Side-chain replacements in a nanobody against a Bacillales DNA-binding protein

The surface covered by the binder lay on a DNA-binding protein from Bacillales and was largely helical, with hydrophobic side chains set among polar ones and a short loop between two of the helices. The binder was a 118-residue nanobody (VHH).

Target sequence: MQRTVITPPEAAEFLGIHKETVYIMCRTNRLPHFRVGKKIYFRVDSLNEWINKQINESVQPINEEEA

Starting nanobody: EVQLVESGGGLVQPGGSLRLSCTASGMISDVLAMGWYRQAPGNQRELAATIISSGRTIYADSVKGRFTISRDKNTVYLQMNSLKPEDTAVYYCHLLRLDYSALTVNYWGQGTQVTVSS

In silico complex, binder last:
């Protein structure tokens, strides 16, 4: 059975980042998510699309080549 | 701040192989992806391969089966086999991370030339 919906700890593992960052991104509306009541969830396909968008938007060093 | 140090480019005959390396120094946590983009003269920069910090890989269709990306901590490698003239480009190491405010930040290497020609 394919799992298409995951929790914030699972999303953090999926993305390879800290859980705290996932919650910050949801609070600031920077990561695609949805809510059922007070609980936050993610569609895996939406996370993959978000990642692809970030990677595609990285094709041009618009501002700086380093921070 | 992050700096990327690339190596491994050069001139190779069609059908040949090259291995690119890129090491990130001054690494900050929450690295989302490391990878390689390429740009041929007169074209837009395009993704060649990237590896997400979870271990998943993404390849351009034009390189699937020929290129292999891998990562060991702060170093990303691109093994390029069965090289074709159309692979000729400047290859840029790329690192995508999230800063303290969870904003995406991109870092780029200076680029290394890969030339596939007889």

Numbering ran sequentially along each chain, not by an antibody scheme. At the start, CDR1 and CDR2 met target F14 through T21 and reached across to target N48, W50, I51 and I55. CDR3 spread from target I17, I24, M25 and R30 to Q54 and S58, while the framework rested against target I55, S58 and V59.

All structures and outcomes here were computed, and none came from an assay. Each variant was compared with the parent, meaning the best design up to that point.

1. D30T+L32D seemed, in the prediction, to hurt binding severely. In the parent's CDR1, D30 hydrogen-bonded to target H18 and T21, and L32 lay against target L15 and W50. The variant could not be placed reliably on the target. Disturbed hydrogen bonds or a carboxylate in a hydrophobic patch could each have been responsible, and neither replacement was kept.

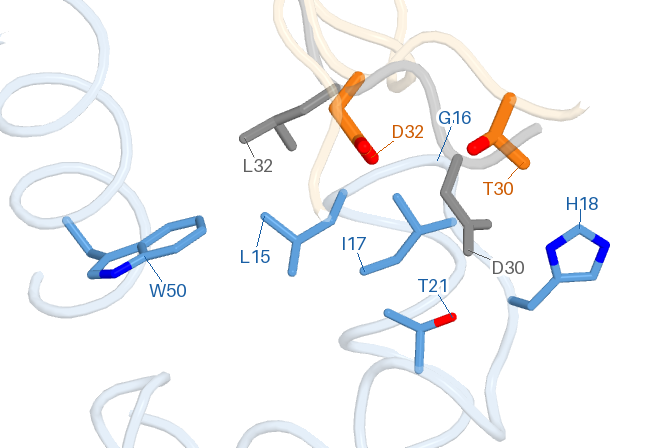
D30T+L32D laid onto the parent's pose near target L15, H18, T21 and W50, with old side chains gray, new ones orange and target residues blue. Here and below, any dashes link polar atoms that lie close in one sampled model; the text counts only contacts that most of the models share.

2. The model suggested that S53L+L98Y left affinity lower than before. S53 in CDR2 had touched target G16, and L98 in CDR3 had nestled among target I17, T21 and M25. No dependable binding mode emerged. Tyrosine may have fitted poorly in the leucine's space, though its effect was not isolated. The parent stayed.

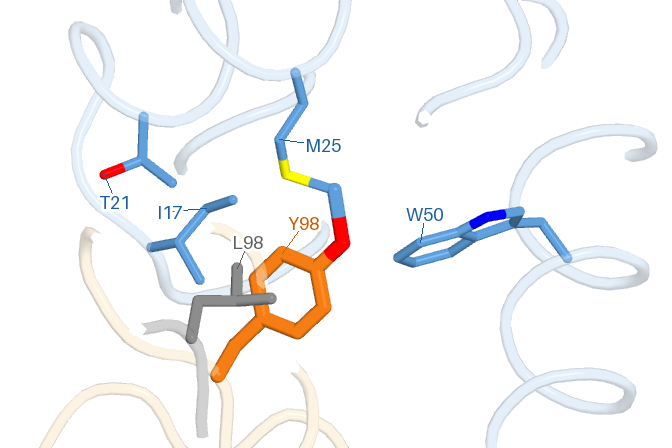
L98Y beside target I17, T21, M25 and W50.

3. With T104P, the nanobody was predicted to bind much as before. This CDR3 position only grazed target Q54, whether it held threonine or proline. The loop apparently tolerated both the missing hydroxyl and a more restricted backbone. The replacement was not carried forward.

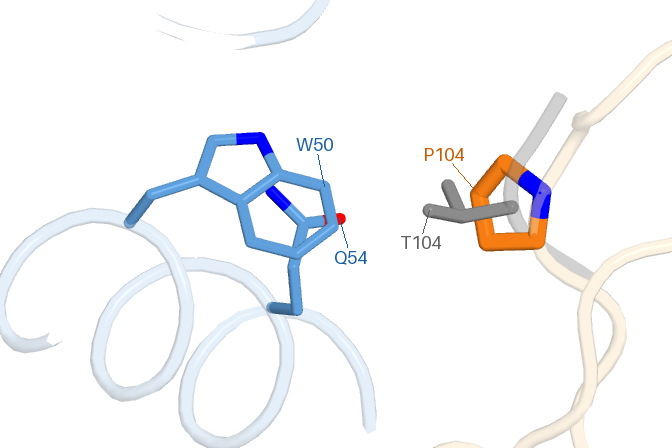
T104P near target W50 and Q54.

4. Swapping in I58L+S101E was expected to give about an equally good binder. In CDR2, leucine at 58 brushed target N52 and I55 as isoleucine had. In CDR3, residue 101 went from skimming target I24 and R30 to hydrogen-bonding with R30, but through its backbone, which needs no glutamate. Binder H94 lost its hydrogen bond to target S58. The parent was retained.

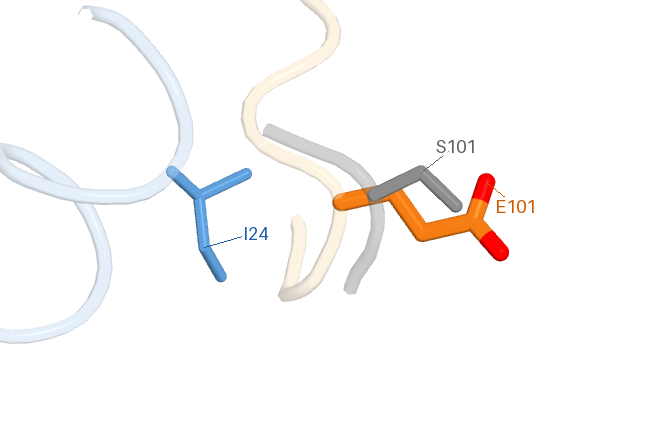
S101E with target I24.

5. In the S53W+L103R variant, predicted recognition of the target was improved over the parent. Where serine had rested on target G16, W53 only lightly touched target L15 and G16. In CDR3, R103 lay against target R30 as leucine had, now bringing like charges together. These contacts did not explain the gain, and neither replacement could be credited alone. The variant became the parent.

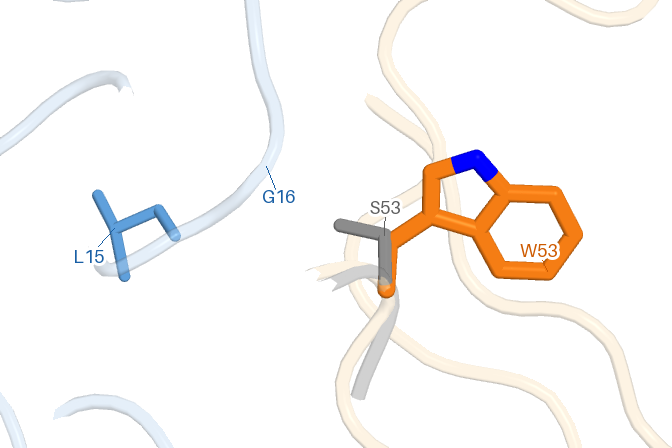
S53W next to target L15 and G16.

6. S54N+S101D seemed not to matter for modelled binding. N54 in CDR2 kept serine's hydrogen bond to the backbone of target F14 and added packing there, while D101 kept the parent's main-chain bond to target R30. Binder R56 lost its hydrogen bond to target N48 without evident net cost. Neither replacement was adopted.

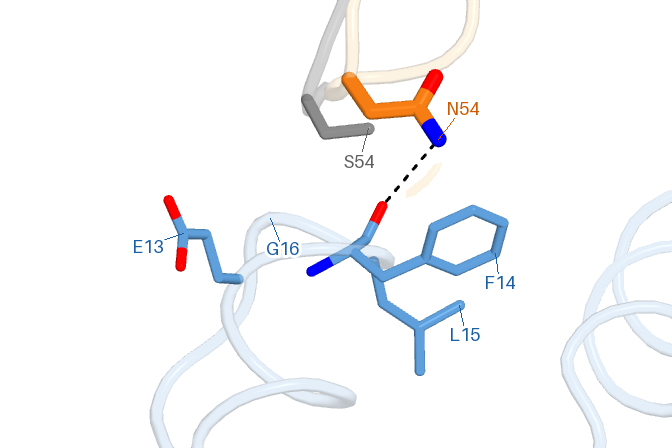
S54N alongside target E13, F14, L15 and G16.

7. The calculation indicated that A102L lowered affinity. The alanine, in CDR3, had fitted against target I24 and M25, and with leucine the complex had no trustworthy arrangement. A methyl group probably suited this close approach to the helix better than a long, branched side chain. Alanine stayed.

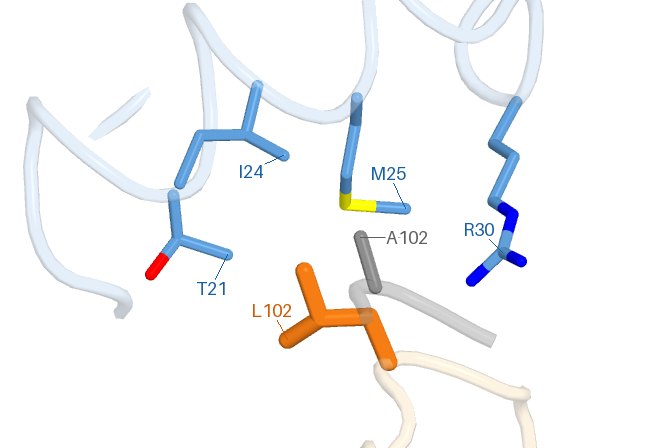
A102L among target T21, I24, M25 and R30.

8. With D30W, the nanobody was expected to bind far less avidly. Aspartate had touched target I17 and hydrogen-bonded to target T21 and to both the backbone and side chain of target H18. The variant's placement was uncertain, but a bulky indole could hardly have copied a small carboxylate accepting hydrogen bonds where the target's loop entered a helix. D30 was retained.

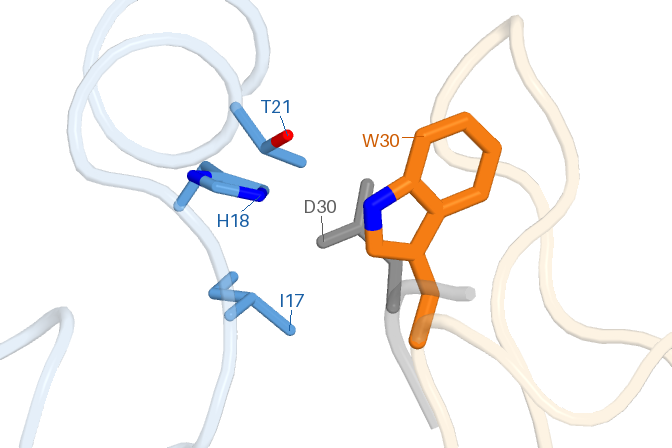
D30W at target I17, H18 and T21.

9. Introducing L96F+A102V left a much weaker predicted binder. In the parent's CDR3, L96 leaned on target Q54 and A102 on target I24 and M25. The variant yielded no credible complex. Both replacements added bulk against helices, so crowding at either site was plausible, and both were dropped.

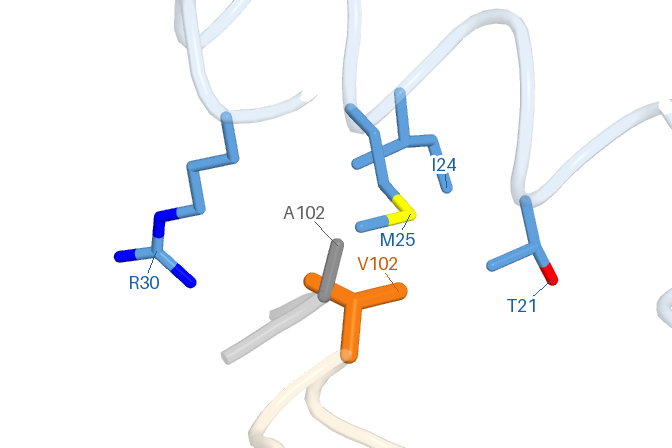
A102V with target T21, I24, M25 and R30.

10. In the R103K variant, computed recognition was about equal to the parent's. Lysine, like arginine, lay against target R30 with its positive charge close by. The two long, flexible side chains appeared interchangeable here, and R103 remained.

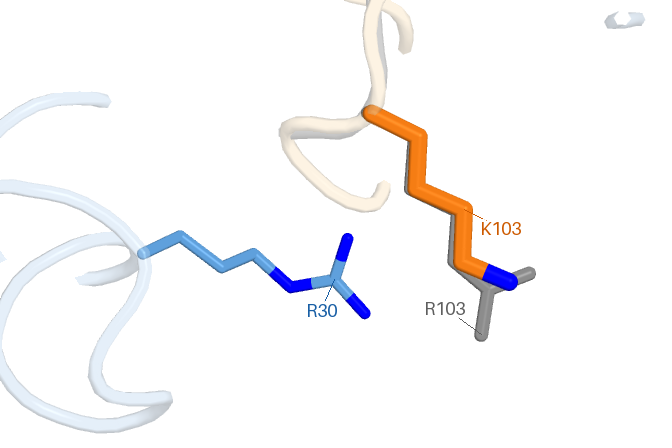
R103K beside target R30.

11. S54V appeared to make little difference to predicted binding. Valine gave up the hydrogen bond to the backbone of target F14 and packed against that residue instead, while binder A33 gained contact with target I55. Either the bond was dispensable or the new packing offset it. The parent was unchanged.

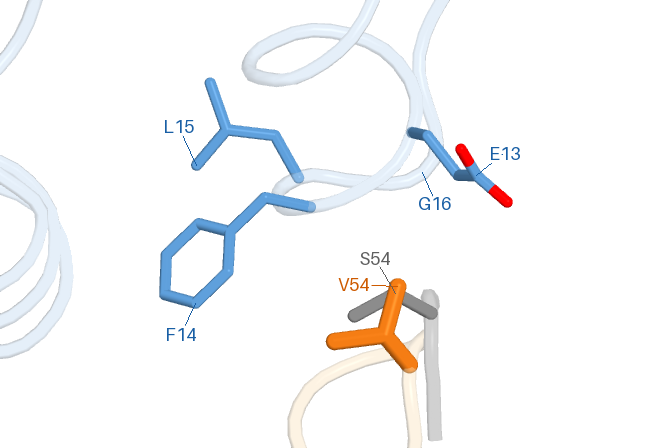
S54V near target E13, F14, L15 and G16.

12. According to the model, S54G+I58L left affinity roughly where it was. Glycine lost serine's hydrogen bond and merely skirted target E13 through G16. L58 stayed at the fringe of target N52 and I55, and binder I52 picked up contact with target I55. Position 54 again looked permissive, but neither replacement was taken forward.

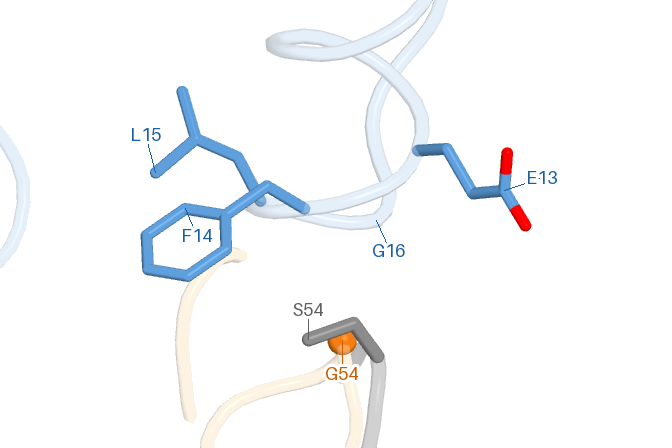
S54G facing target E13 through G16.

13. With Y100F+A102L, the nanobody was predicted to bind less avidly. In CDR3, F100 lost tyrosine's faint contact with target I24, whereas L102 reached target T21 as well as I24 and M25. Binder T104 gained a hydrogen bond to target Q54, but D30 lost its packing on target I17 and H18 and its bond to the H18 backbone. Since A102L alone had also done worse, the leucine may have wedged CDR1 away from that loop. The parent stood.

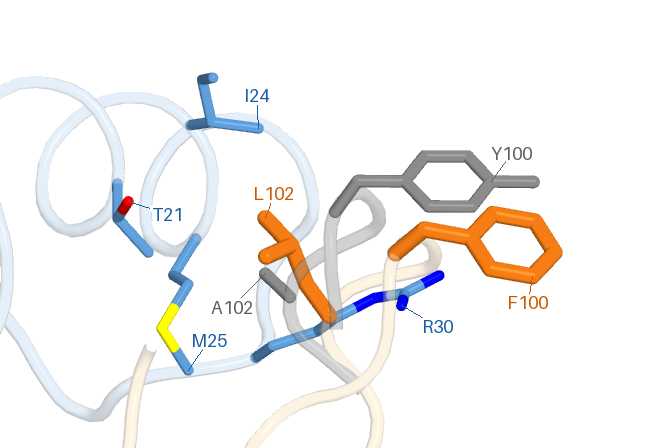
Y100F+A102L around target T21, I24, M25 and R30.

14. Swapping in R56I made for a far weaker binder in the model. R56 in CDR2 had lain along target F14 and hydrogen-bonded to target N48, and the variant settled into no convincing position. That bond had vanished harmlessly in variant 6, so arginine's reach, packing or charge probably mattered beyond it. R56 was kept.

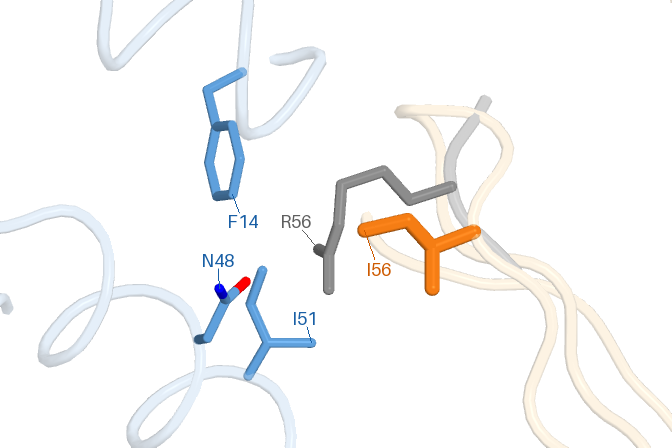
R56I with target F14, N48 and I51.

15. In the A33L variant, predicted recognition was greatly improved over the parent. Alanine at this CDR1 position had made no consistent contact, while leucine lightly touched target I51, Q54 and I55. Binder L32 and I52 also gained packing on target L15, and binder I58 on target I55. Leucine probably filled spare room beside the hydrophobic helix face and helped its neighbours settle. This variant became the parent.

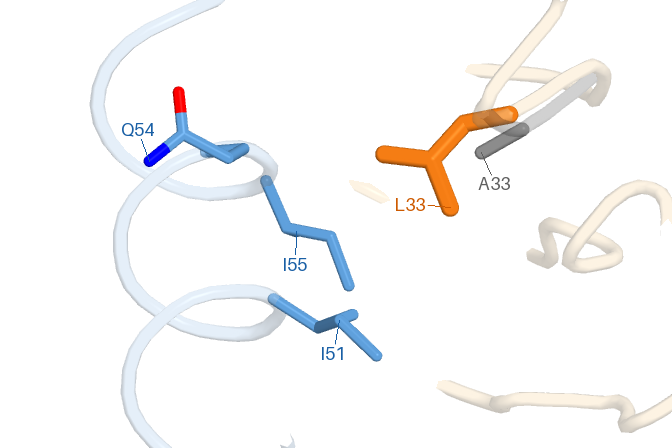
A33L facing target I51, Q54 and I55.

16. S29D+S101R seemed to help modelled binding. S29 in CDR1 had lacked a stable partner, but D29 hydrogen-bonded to target H18. Binder D30 gave up its bond to that side chain and its contact with target I17, and A102 drew away from target M25. R101 kept the main-chain bond to target R30. The new acceptor beside the histidine was a plausible contributor, though neither replacement was tested alone. Both passed into the parent.

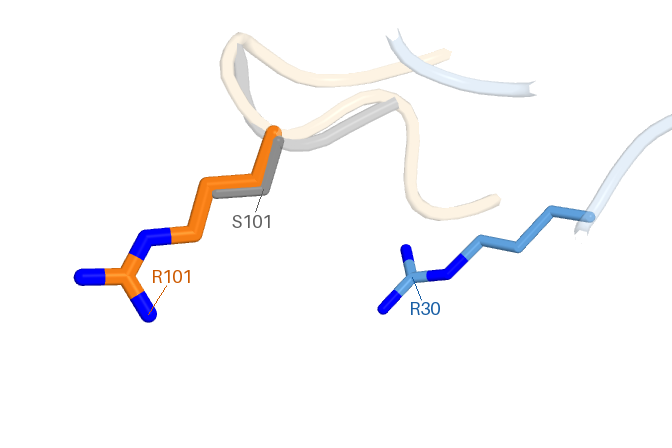
S101R next to target R30.

17. The model put affinity far lower after R56T+L96D. Threonine lost arginine's hydrogen bond to target N48 and made no lasting contact. L96 had grazed target Q54 and S58, whereas D96 reached only Q54. Binder H94 and N106 lost packing on target S58, although Y37 gained it and D30 regained target I17. Shortening residue 56 or partly burying a charge at 96 could each have been costly. Neither was kept.

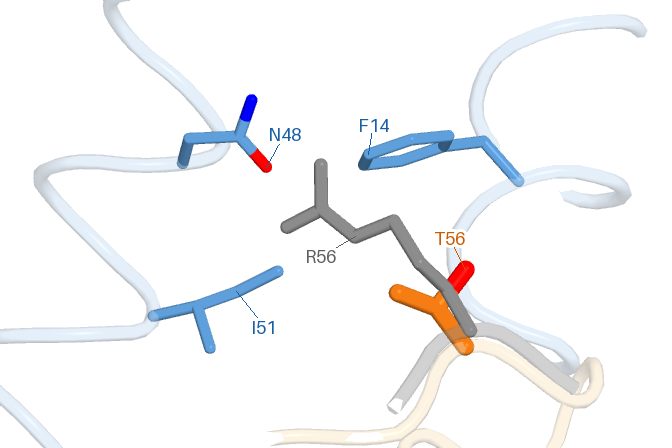
R56T near target F14, N48 and I51.

The best design was variant 16, carrying S29D+A33L+S53W+S101R+L103R. It was predicted to bind far better than the starting nanobody, with a confidently modelled interface.

Final sequence: EVQLVESGGGLVQPGGSLRLSCTASGMIDDVLLMGWYRQAPGNQRELAATIIWSGRTIYADSVKGRFTISRDKNTVYLQMNSLKPEDTAVYYCHLLRLDYRARTVNYWGQGTQVTVSS

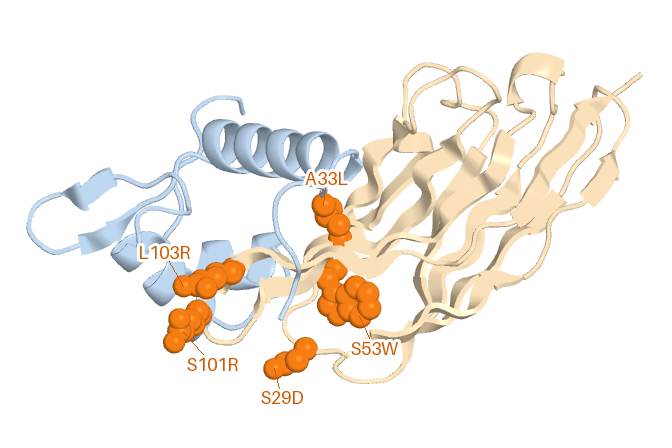
The whole final complex, with the target pale blue, the binder pale orange and the side chains that differ from the start as orange spheres.

The predictions favored small hydrogen-bond acceptors facing target H18 and T21, namely binder D30, joined in the best design by D29. They also favored aliphatic side chains over target L15, W50, I51 and I55, supplied by binder L32, L33, I52 and I58, with leucine at 33 the only gain traced to a single replacement. Arginine was preferred at binder position 56 and alanine at 102, while support for leucine at 32, 96 and 98 came only from paired changes. Binder Y37, R45, L47, T50, H94, N106 and W108 covered target I55, S58 and V59 but were never varied.

Binder positions 54, 101 and 104 tolerated different chemistry, and W53, R101 and R103 arrived in favorable pairs without a clear structural reason. The predictions argued against bulk at 30 or 102 and a shorter side chain at 56, and, less certainly, against carboxylates at 32 or 96 and aromatic rings at 96 or 98.